# Tuning a minibinder against a PadR family regulator

The starting design is a helical minibinder of 94 residues. Its target is a PadR family transcriptional regulator from Bacillota, and the sequence used here may be just one domain of that protein.

Target sequence: MKKDTGKTRYILLGLMSKRPQTGYSIKKSIENEFRHFWQESFGQIYPTLKLLVEQGLAETAETETVQNGRQTITYTITEKGWAELKRWLSEAPDVEKLRYEILLKVSFGTATDLDTIDQHLDAFIGRNEKALAEMEAFLVFFNGLDDQGCDRLGSELTALCGKYLYTAMKDWALAAKKKILDQKELEHETKNT

Starting design: GKRHFDVDNPEDDPDLLILFNFLYSPASFYVHEHKGATATDEQIDSLAKKLIREAWKRFDPNDFPSLSALALKFFKHLVSKGELQELIDRLIRE

Predicted complex (target, then binder):
């Protein structure tokens, strides 16, 4: 079984396969495009870029920036880097590991005040509504452009997944709140004065 | 209360920074499609900021629960009128 660590190298190769990258553009992509399905440590980006260059999977060029006259390093994927990326893409992905603390707390929720669980569900709904708006805005933007080229397909599909996921989790949380309300009413009706 | 957003300095407001960073990806895609190897981070940043300014012409950010909700409304408006592509093309030329 292959180790499932070190995905940073493939994220970087994947980004470089679309276009040349700078440290700035990589950080923006990780912060925004990938954030909703993959958490990546920024501390690993530059060490991994250095390793990719040393291994011949990426190469660098320096350009002068207009910002402050400093050189900007641009990273491009090599033919060897493309081969490694394609090899990795052909491997079956790891099985997903879901870690929803809200579900843990809901599963034990009757051990505490149900108003507390209800408040956690409200915050969860709010988080999902904000994330859903982000995914929908992204999808509307790309669907509104005339050129739907293949470079956009991957980003569109991951945003679409987010749209379905956040919608479903919001709908679940609303249903959970209703069940909690029904339980609170039952407990009130069965308690003596 | 009413908030003012300085689009030229998105780091000064965390909600604006989130929106700017969100728009960076589609702006990057579009700038690279038009500029190829000559695309720069400055051009991408500029397009993202221009998109925010165009949204501010139509919608008050204080009327929305989040700037992402504003962006969604803005893009839906442009798409419903068939104007998104023309707007992007104009902004990249400026």
């Amino acid at each position: 079984m292959k180790k499932d660590t070190g995905k940073t190298r493939y994220i970087l190769l994947g980004l470089m396969s679309k276009r040349p990258q700078t440290g700035y553009s990589i950080k923006k992509s990780i912060e925004n495009e990938f954030r909703h399905f993959w958490q990546e440590s920024f501390g690993q980006i530059y060490p991994t870029l250095k390793l990719l260059v040393e291994q011949g999977l990426a190469e660098t060029a320096e350009t002068e920036t207009v910002q402050n006259g400093r050189q900007t390093i641009t990273y491009t994927i090599t033919e060897k880097g493309w081969a490694e990326l394609k090899r990795w893409l052909s491997e079956a992905p790891d099985v997903e590991k879901l870690r929803y603390e809200i579900l843990l707390k809901v599963s034990f929720g009757t051990a505490t005040d149900l108003d507390t669980i209800d408040q956690h569900l409200d915050a969860f709904i709010g988080r999902n509504e904000k994330a859903l708006a982000e995914m929908e805005a992204f999808l509307v933007f790309f669907n509104g452009l005339d050129d739907q080229g293949c470079d956009r397909l991957g980003s569109e599909l991951t945003a679409l997944c987010g749209k379905y996921l956040y919608t479903a989790m919001k709908d679940w949380a609303l249903a959970a709140k209703k069940k909690i309300l029904d339980q609170k009413e039952l407990e009130h009706e069965t308690k003596n004065t | 209360g009413k908030r003012h957003f300085d689009v030229d300095n998105p780091e000064d407001d965390p909600d604006l920074l989130i929106l700017f960073n969100f728009l960076y990806s589609p702006a990057s895609f579009y700038v690279h499609e038009h500029k190829g190897a000559t695309a720069t981070d400055e051009q991408i940043d500029s397009l993202a900021k221009k998109l925010i300014r165009e949204a501010w012409k139509r919608f008050d950010p204080n009327d929305f629960p989040s700037l992402s909700a504003l962006a969604l409304k803005f893009f839906k408006h442009l798409v419903s009128k068939g104007e998104l592509q023309e707007l992007i093309d104009r902004l990249i030329r400026e």

The binder's first helix lies across two parts of the target, one around Tyr24, Lys28 and Asn32, the other an aromatic patch formed by Phe138, Phe141 and Phe142. Helix 2 hydrogen-bonds to target Thr22 and Tyr24, while helices 3 and 4 follow the target from Ala133 to Asp146.

Every structure and outcome here is computed rather than measured. Mutations always refer to the binder, and each design is built on, and compared with, the best design so far.

## 1. p.Ser68Leu

Ser68, in binder helix 3, rests against target Ala133 and Glu134. With p.Ser68Leu in place, the binder is predicted to match the starting design, and serine stays.

Leucine still touches Glu134 but no longer Ala133. A larger hydrophobic side chain probably has little to gain beside a charged residue.

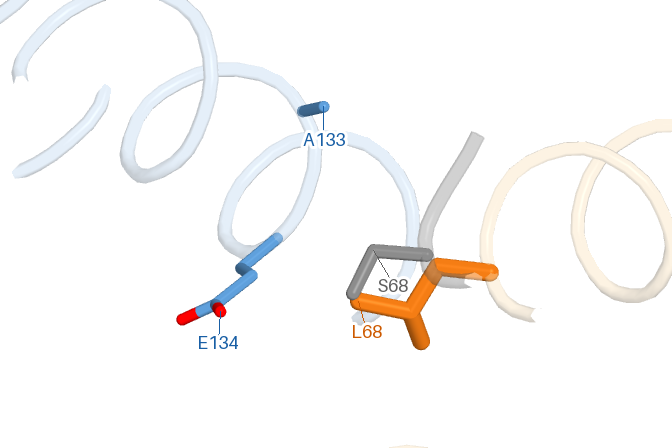
The p.Ser68Leu site, with the old side chain in gray, the new one in orange, and target Ala133 and Glu134 in blue. Throughout, dashed lines are the polar contacts of just the one model drawn; the text goes by what most predictions agree on, which may be fewer bonds.

## 2. p.Ser25Phe

Ser25, in binder helix 1, only grazes target Asn32, Glu33 and Phe138. Where p.Ser25Phe is made, predicted affinity climbs, and this becomes the best design so far.

The ring settles against target Glu33, Phe138, Phe142 and Ser155. It likely fills space that serine left open beside the aromatic patch, outweighing some lost packing at target Ser25 and Lys28.

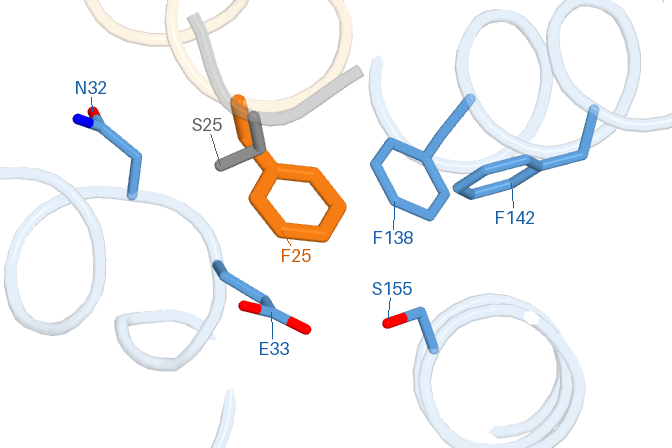
The p.Ser25Phe site with target Asn32, Glu33, Phe138, Phe142 and Ser155.

## 3. p.Asp45Glu

Asp45, in binder helix 2, leans on target Tyr24 and hydrogen-bonds to it. Here's the takeaway for p.Asp45Glu: predicted binding holds steady. Aspartate is retained.

Glutamate makes the same interactions, which suggests that either side chain can put a carboxylate within reach of the tyrosine.

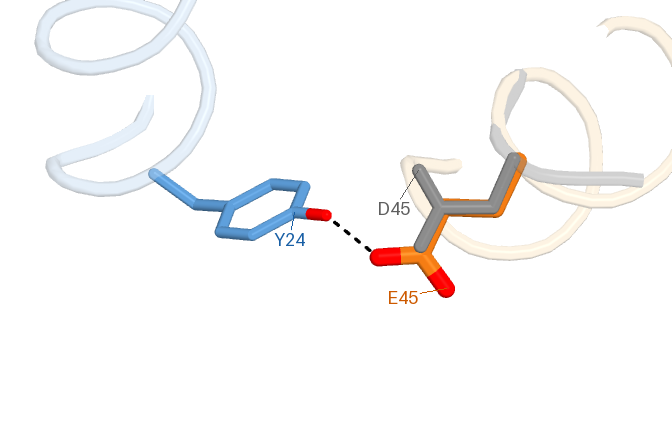
The p.Asp45Glu site beside target Tyr24.

## 4. p.Asp45Phe/p.Leu84Ile

Binder Asp45 hydrogen-bonds to target Tyr24, while Leu84, in helix 4, contacts target Phe141, Gly144 and Leu145. With p.Asp45Phe/p.Leu84Ile in place, the binder is predicted to fall far short of the best design so far. Neither mutation is kept.

The binder can no longer be placed reliably, so its new contacts are unknown. Phenylalanine cannot supply the carboxylate's hydrogen bond, and isoleucine branches closer to the backbone than leucine does. Either change, or both, could be responsible.

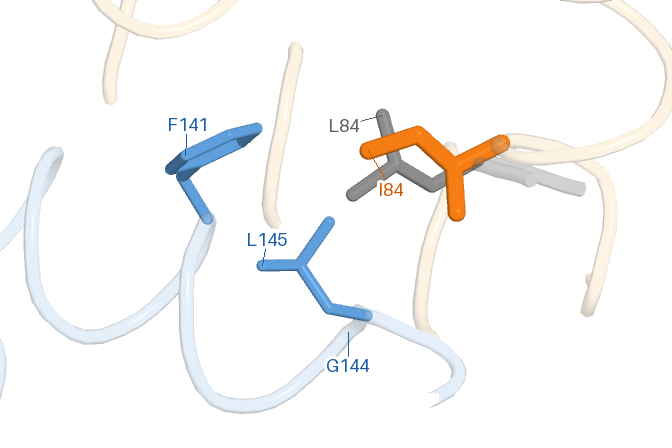
The p.Leu84Ile site with target Phe141, Gly144 and Leu145.

## 5. p.Phe29Gly/p.Glu33Ser

In binder helix 1, Phe29 touches target Phe142, Cys150 and Arg152. Binder Glu33 also touches Cys150 and forms a salt bridge with Arg152. Where p.Phe29Gly/p.Glu33Ser is made, modelled affinity slips, and the pair is dropped.

Gly29 has no lasting contact, and Ser33 merely brushes target Gln148. New polar links from binder Asp15 to target Lys130 and binder Asn21 to target Glu31 do not appear to compensate. The missing ring, the broken salt bridge and glycine's tendency to loosen helices may all contribute.

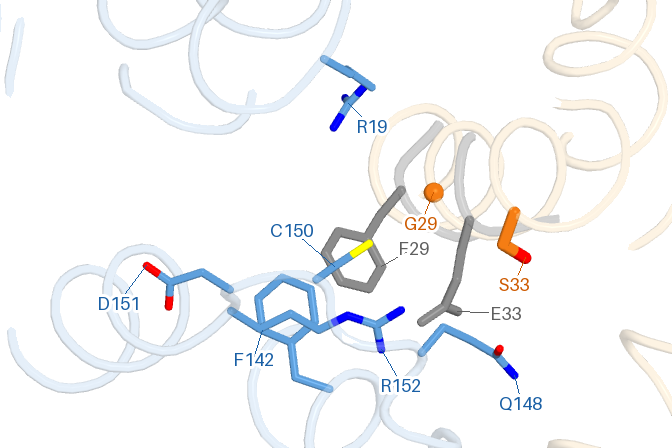
The p.Phe29Gly/p.Glu33Ser sites with target residues including Phe142, Gln148, Cys150 and Arg152.

## 6. p.Ser68Leu/p.Gln85Lys

In the best design so far, binder Ser68 hydrogen-bonds to target Glu134. Gln85, in helix 4, lies against target Leu145 and Asp146 and hydrogen-bonds to the latter's backbone. The takeaway for p.Ser68Leu/p.Gln85Lys is that predicted binding deteriorates, so both are set aside.

Leu68 touches Glu134 without the hydrogen bond, and Lys85 finds no stable partner. Since leucine was tolerated in design 1, suspicion falls on the lysine, but that was a different background and the blame remains uncertain.

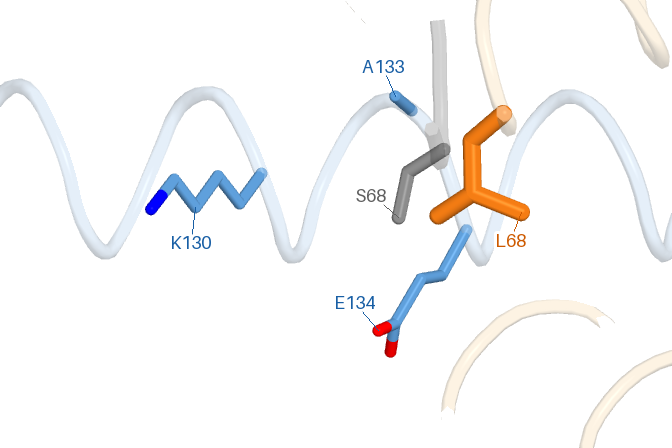
The p.Ser68Leu site with target Lys130, Ala133 and Glu134.

## 7. p.His32Phe

His32, in binder helix 1, sits against Arg19 in a target loop. With p.His32Phe in place, the binder is expected to underperform the best design so far, and histidine stays.

Phenylalanine reaches both Arg19 and target Pro20, while binder Leu84 loses touch with target Leu145. These contacts do not clearly explain the decline, though a polar ring may suit the site better.

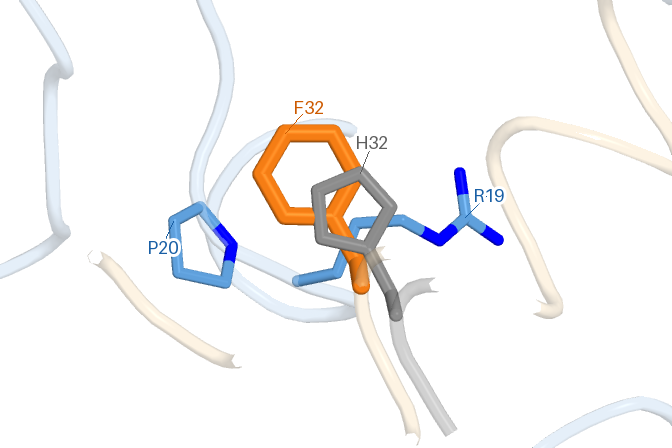
The p.His32Phe site beside target Arg19 and Pro20.

## 8. p.Asp41Leu

Asp41, in binder helix 2, hydrogen-bonds to target Thr22 and touches target Tyr24. Where p.Asp41Leu is made, computed affinity falls, and the mutation is left behind.

Leucine keeps the tyrosine contact but cannot bond to Thr22, and binder Asp45 loses its hold on the tyrosine as well. Asp41 may therefore help position this whole stretch of helix.

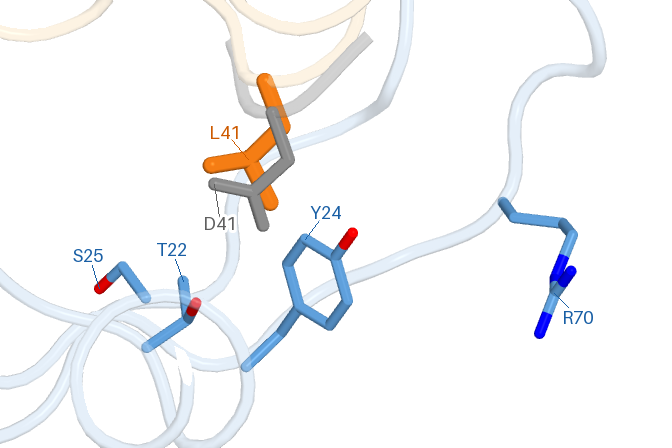
The p.Asp41Leu site with target Thr22, Tyr24, Ser25 and Arg70.

## 9. p.Lys76Ile

Lys76, in binder helix 3, lies against target Val140. Here's the takeaway for p.Lys76Ile: modelled binding weakens. Lysine remains.

Isoleucine touches the same valine, so the contacts offer no explanation. A hydrophobic neighbor alone seems a poor reason to give up a flexible, charged side chain.

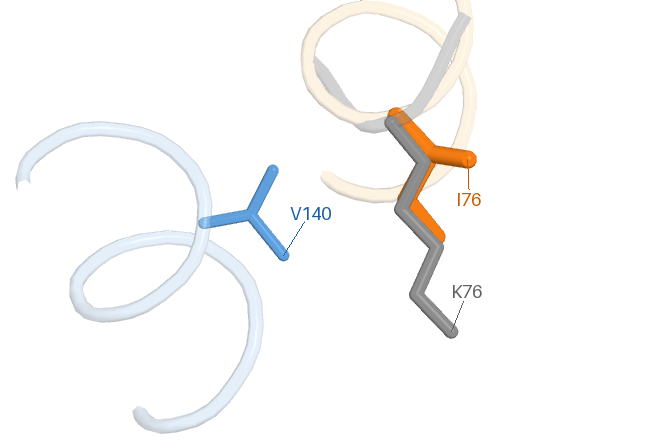
The p.Lys76Ile site beside target Val140.

## 10. p.Phe25Pro

Binder Phe25, carried forward from design 2, contacts target Glu33, Phe138, Phe142 and Ser155. With p.Phe25Pro in place, the binder is predicted to bind less well than the best design so far, so phenylalanine stays.

Proline reaches only target Asn32 and Glu33. Like serine, it seems too small to engage the aromatic patch, and it may also distort helix 1.

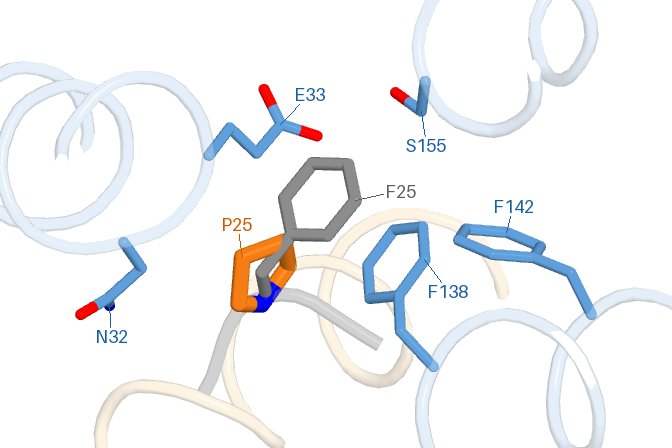
The p.Phe25Pro site with target Asn32, Glu33, Phe138, Phe142 and Ser155.

## 11. p.His34Thr

His34, in binder helix 1, has no consistent contact with the target. Where p.His34Thr is made, predicted affinity is preserved, and the best design so far is unchanged.

Threonine does not engage the target either, which probably explains the tolerance. Binder Glu33 comes near the similarly charged target Asp151, with no evident cost.

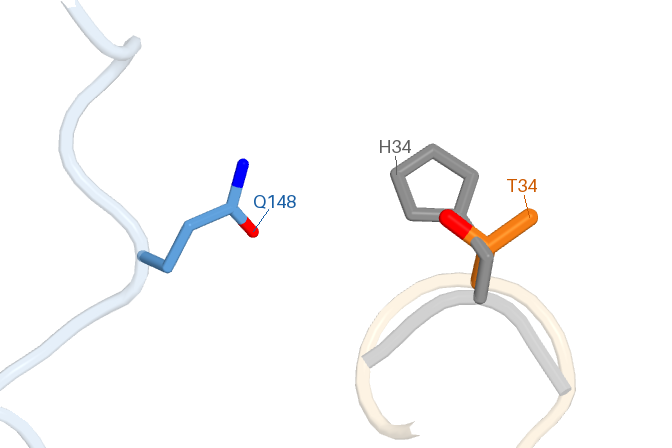
The p.His34Thr site with target Gln148.

## 12. p.Phe75Met

Phe75, in binder helix 3, presses against target Ala137, Val140 and Phe141. The takeaway for p.Phe75Met is that predicted binding improves greatly. This is now the best design so far.

Methionine keeps Val140 and Phe141 but gives up Ala137. Around it, binder Phe25 and Phe29 gain contact with target Phe141, and binder Ile18 replaces Phe22 against target Glu134. Binder Phe29 also leaves target Phe142, and Leu84 leaves target Gly144. A flexible side chain in place of a rigid ring plausibly lets the binder close more snugly around Phe141.

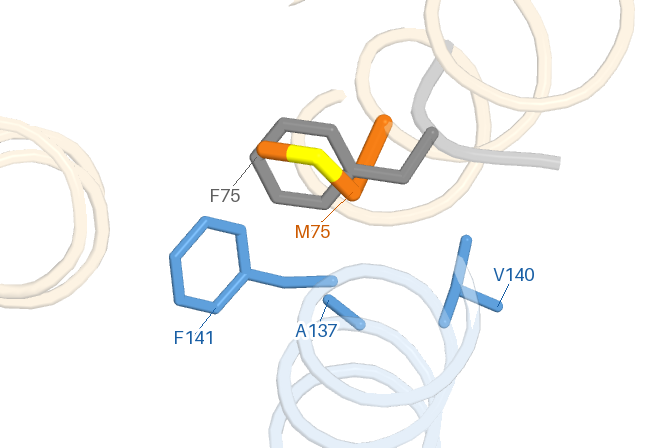
The p.Phe75Met site with target Ala137, Val140 and Phe141.

## 13. p.Ser68Asp

Binder Ser68 now touches target Lys130 and Glu134, hydrogen-bonding to the glutamate. Where p.Ser68Asp is made, expected affinity slips, and serine is retained.

Aspartate still touches Lys130, but the hydrogen bond gives way to a negative charge close to Glu134, which also loses contact with binder Ile18. Since uncharged leucine was tolerated in design 1, repulsion is the likelier cause.

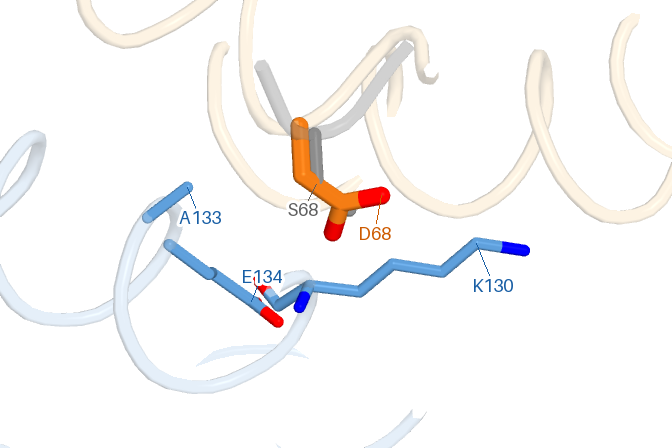
The p.Ser68Asp site with target Lys130, Ala133 and Glu134.

## 14. p.Asp41Tyr

Binder Asp41 still hydrogen-bonds to target Thr22 and rests against target Tyr24. Here's the takeaway for p.Asp41Tyr: predicted binding deteriorates sharply. Aspartate stays.

The new ring touches target Tyr24, but the Thr22 bond disappears, and the binder's own Tyr24 loses contact with the target's Tyr24. Together with design 8, this suggests that the site needs a compact hydrogen-bond acceptor.

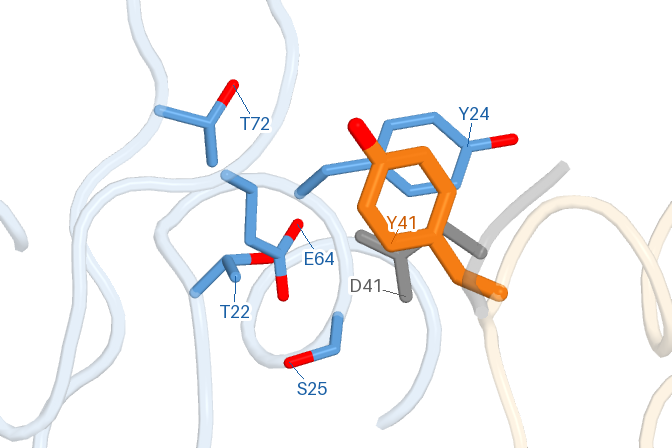
The p.Asp41Tyr site with target Thr22, Tyr24, Ser25, Glu64 and Thr72.

## 15. p.Asn21Asp/p.Pro26Val

In binder helix 1, Asn21 hydrogen-bonds to target Lys28, and Pro26 touches target Phe141. With p.Asn21Asp/p.Pro26Val in place, the binder is predicted to outbind the best design so far, and both mutations are carried forward.

Asp21 forms a salt bridge with Lys28 and a backbone hydrogen bond to target Asn32, although it sits near the negative charge of target Glu31. Val26 keeps the Phe141 contact. The gain could come from the charge pair, from a more regular helix without proline, or from both.

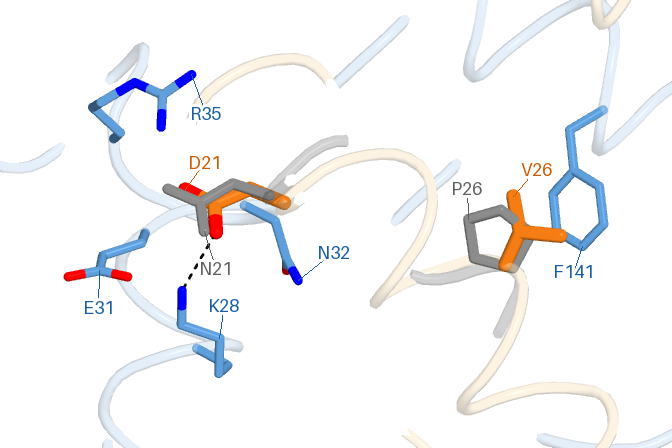
The p.Asn21Asp/p.Pro26Val sites with target Lys28, Glu31, Asn32, Arg35 and Phe141.

## 16. p.Ala69Met

Ala69, in binder helix 3, makes only glancing contact with target Ala133. Where p.Ala69Met is made, modelled affinity is essentially unchanged, and alanine stays.

Methionine extends to target Glu129, but a nonpolar chain beside a charged residue probably adds little.

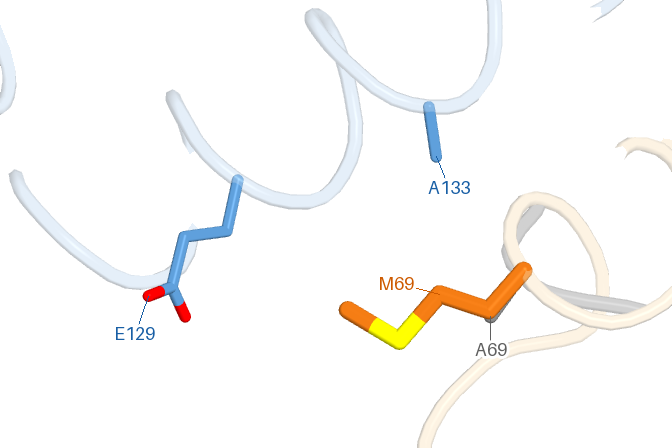
The p.Ala69Met site with target Glu129 and Ala133.

## The resulting binder

The best overall is design 15, which carries p.Asn21Asp/p.Ser25Phe/p.Pro26Val/p.Phe75Met. It is predicted to bind far better than the starting design, and its interface is modelled with confidence.

Final sequence: GKRHFDVDNPEDDPDLLILFDFLYFVASFYVHEHKGATATDEQIDSLAKKLIREAWKRFDPNDFPSLSALALKFMKHLVSKGELQELIDRLIRE

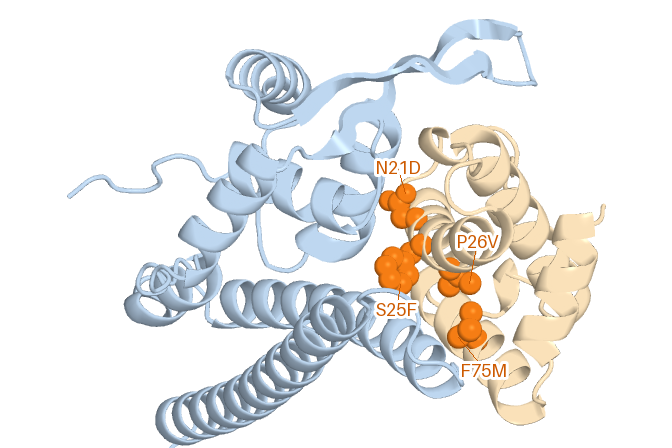
The final complex, with the target in pale blue, the binder in pale orange, and side chains that differ from the start as orange spheres.

## What this target wants

The predictions favor a well-fitted hydrophobic cluster around target Phe141, which binder Phe25, Val26, Phe29, Tyr30, Met75 and Leu84 all touch in the final model. The clearest preferences are an aromatic ring at position 25, also reaching target Phe138 and Phe142, and flexible methionine over phenylalanine at 75.

Around that core, they favor matched polar groups: aspartate at binder position 41 for target Thr22, and aspartate or glutamate at 45 for target Tyr24. Aspartate at 21, facing target Lys28, is supported only in combination with valine at 26. Serine suits position 68, while the mutations tried at 34 and 69 make little difference.

The predictions argue against serine or proline at binder position 25, leucine or tyrosine at 41, a negative charge at 68, and the hydrophobic replacements tried for His32 and Lys76. They also favor keeping binder Phe29, Glu33, Leu84, Gln85 and the acid at 45, although that evidence comes from paired mutations whose effects cannot be separated.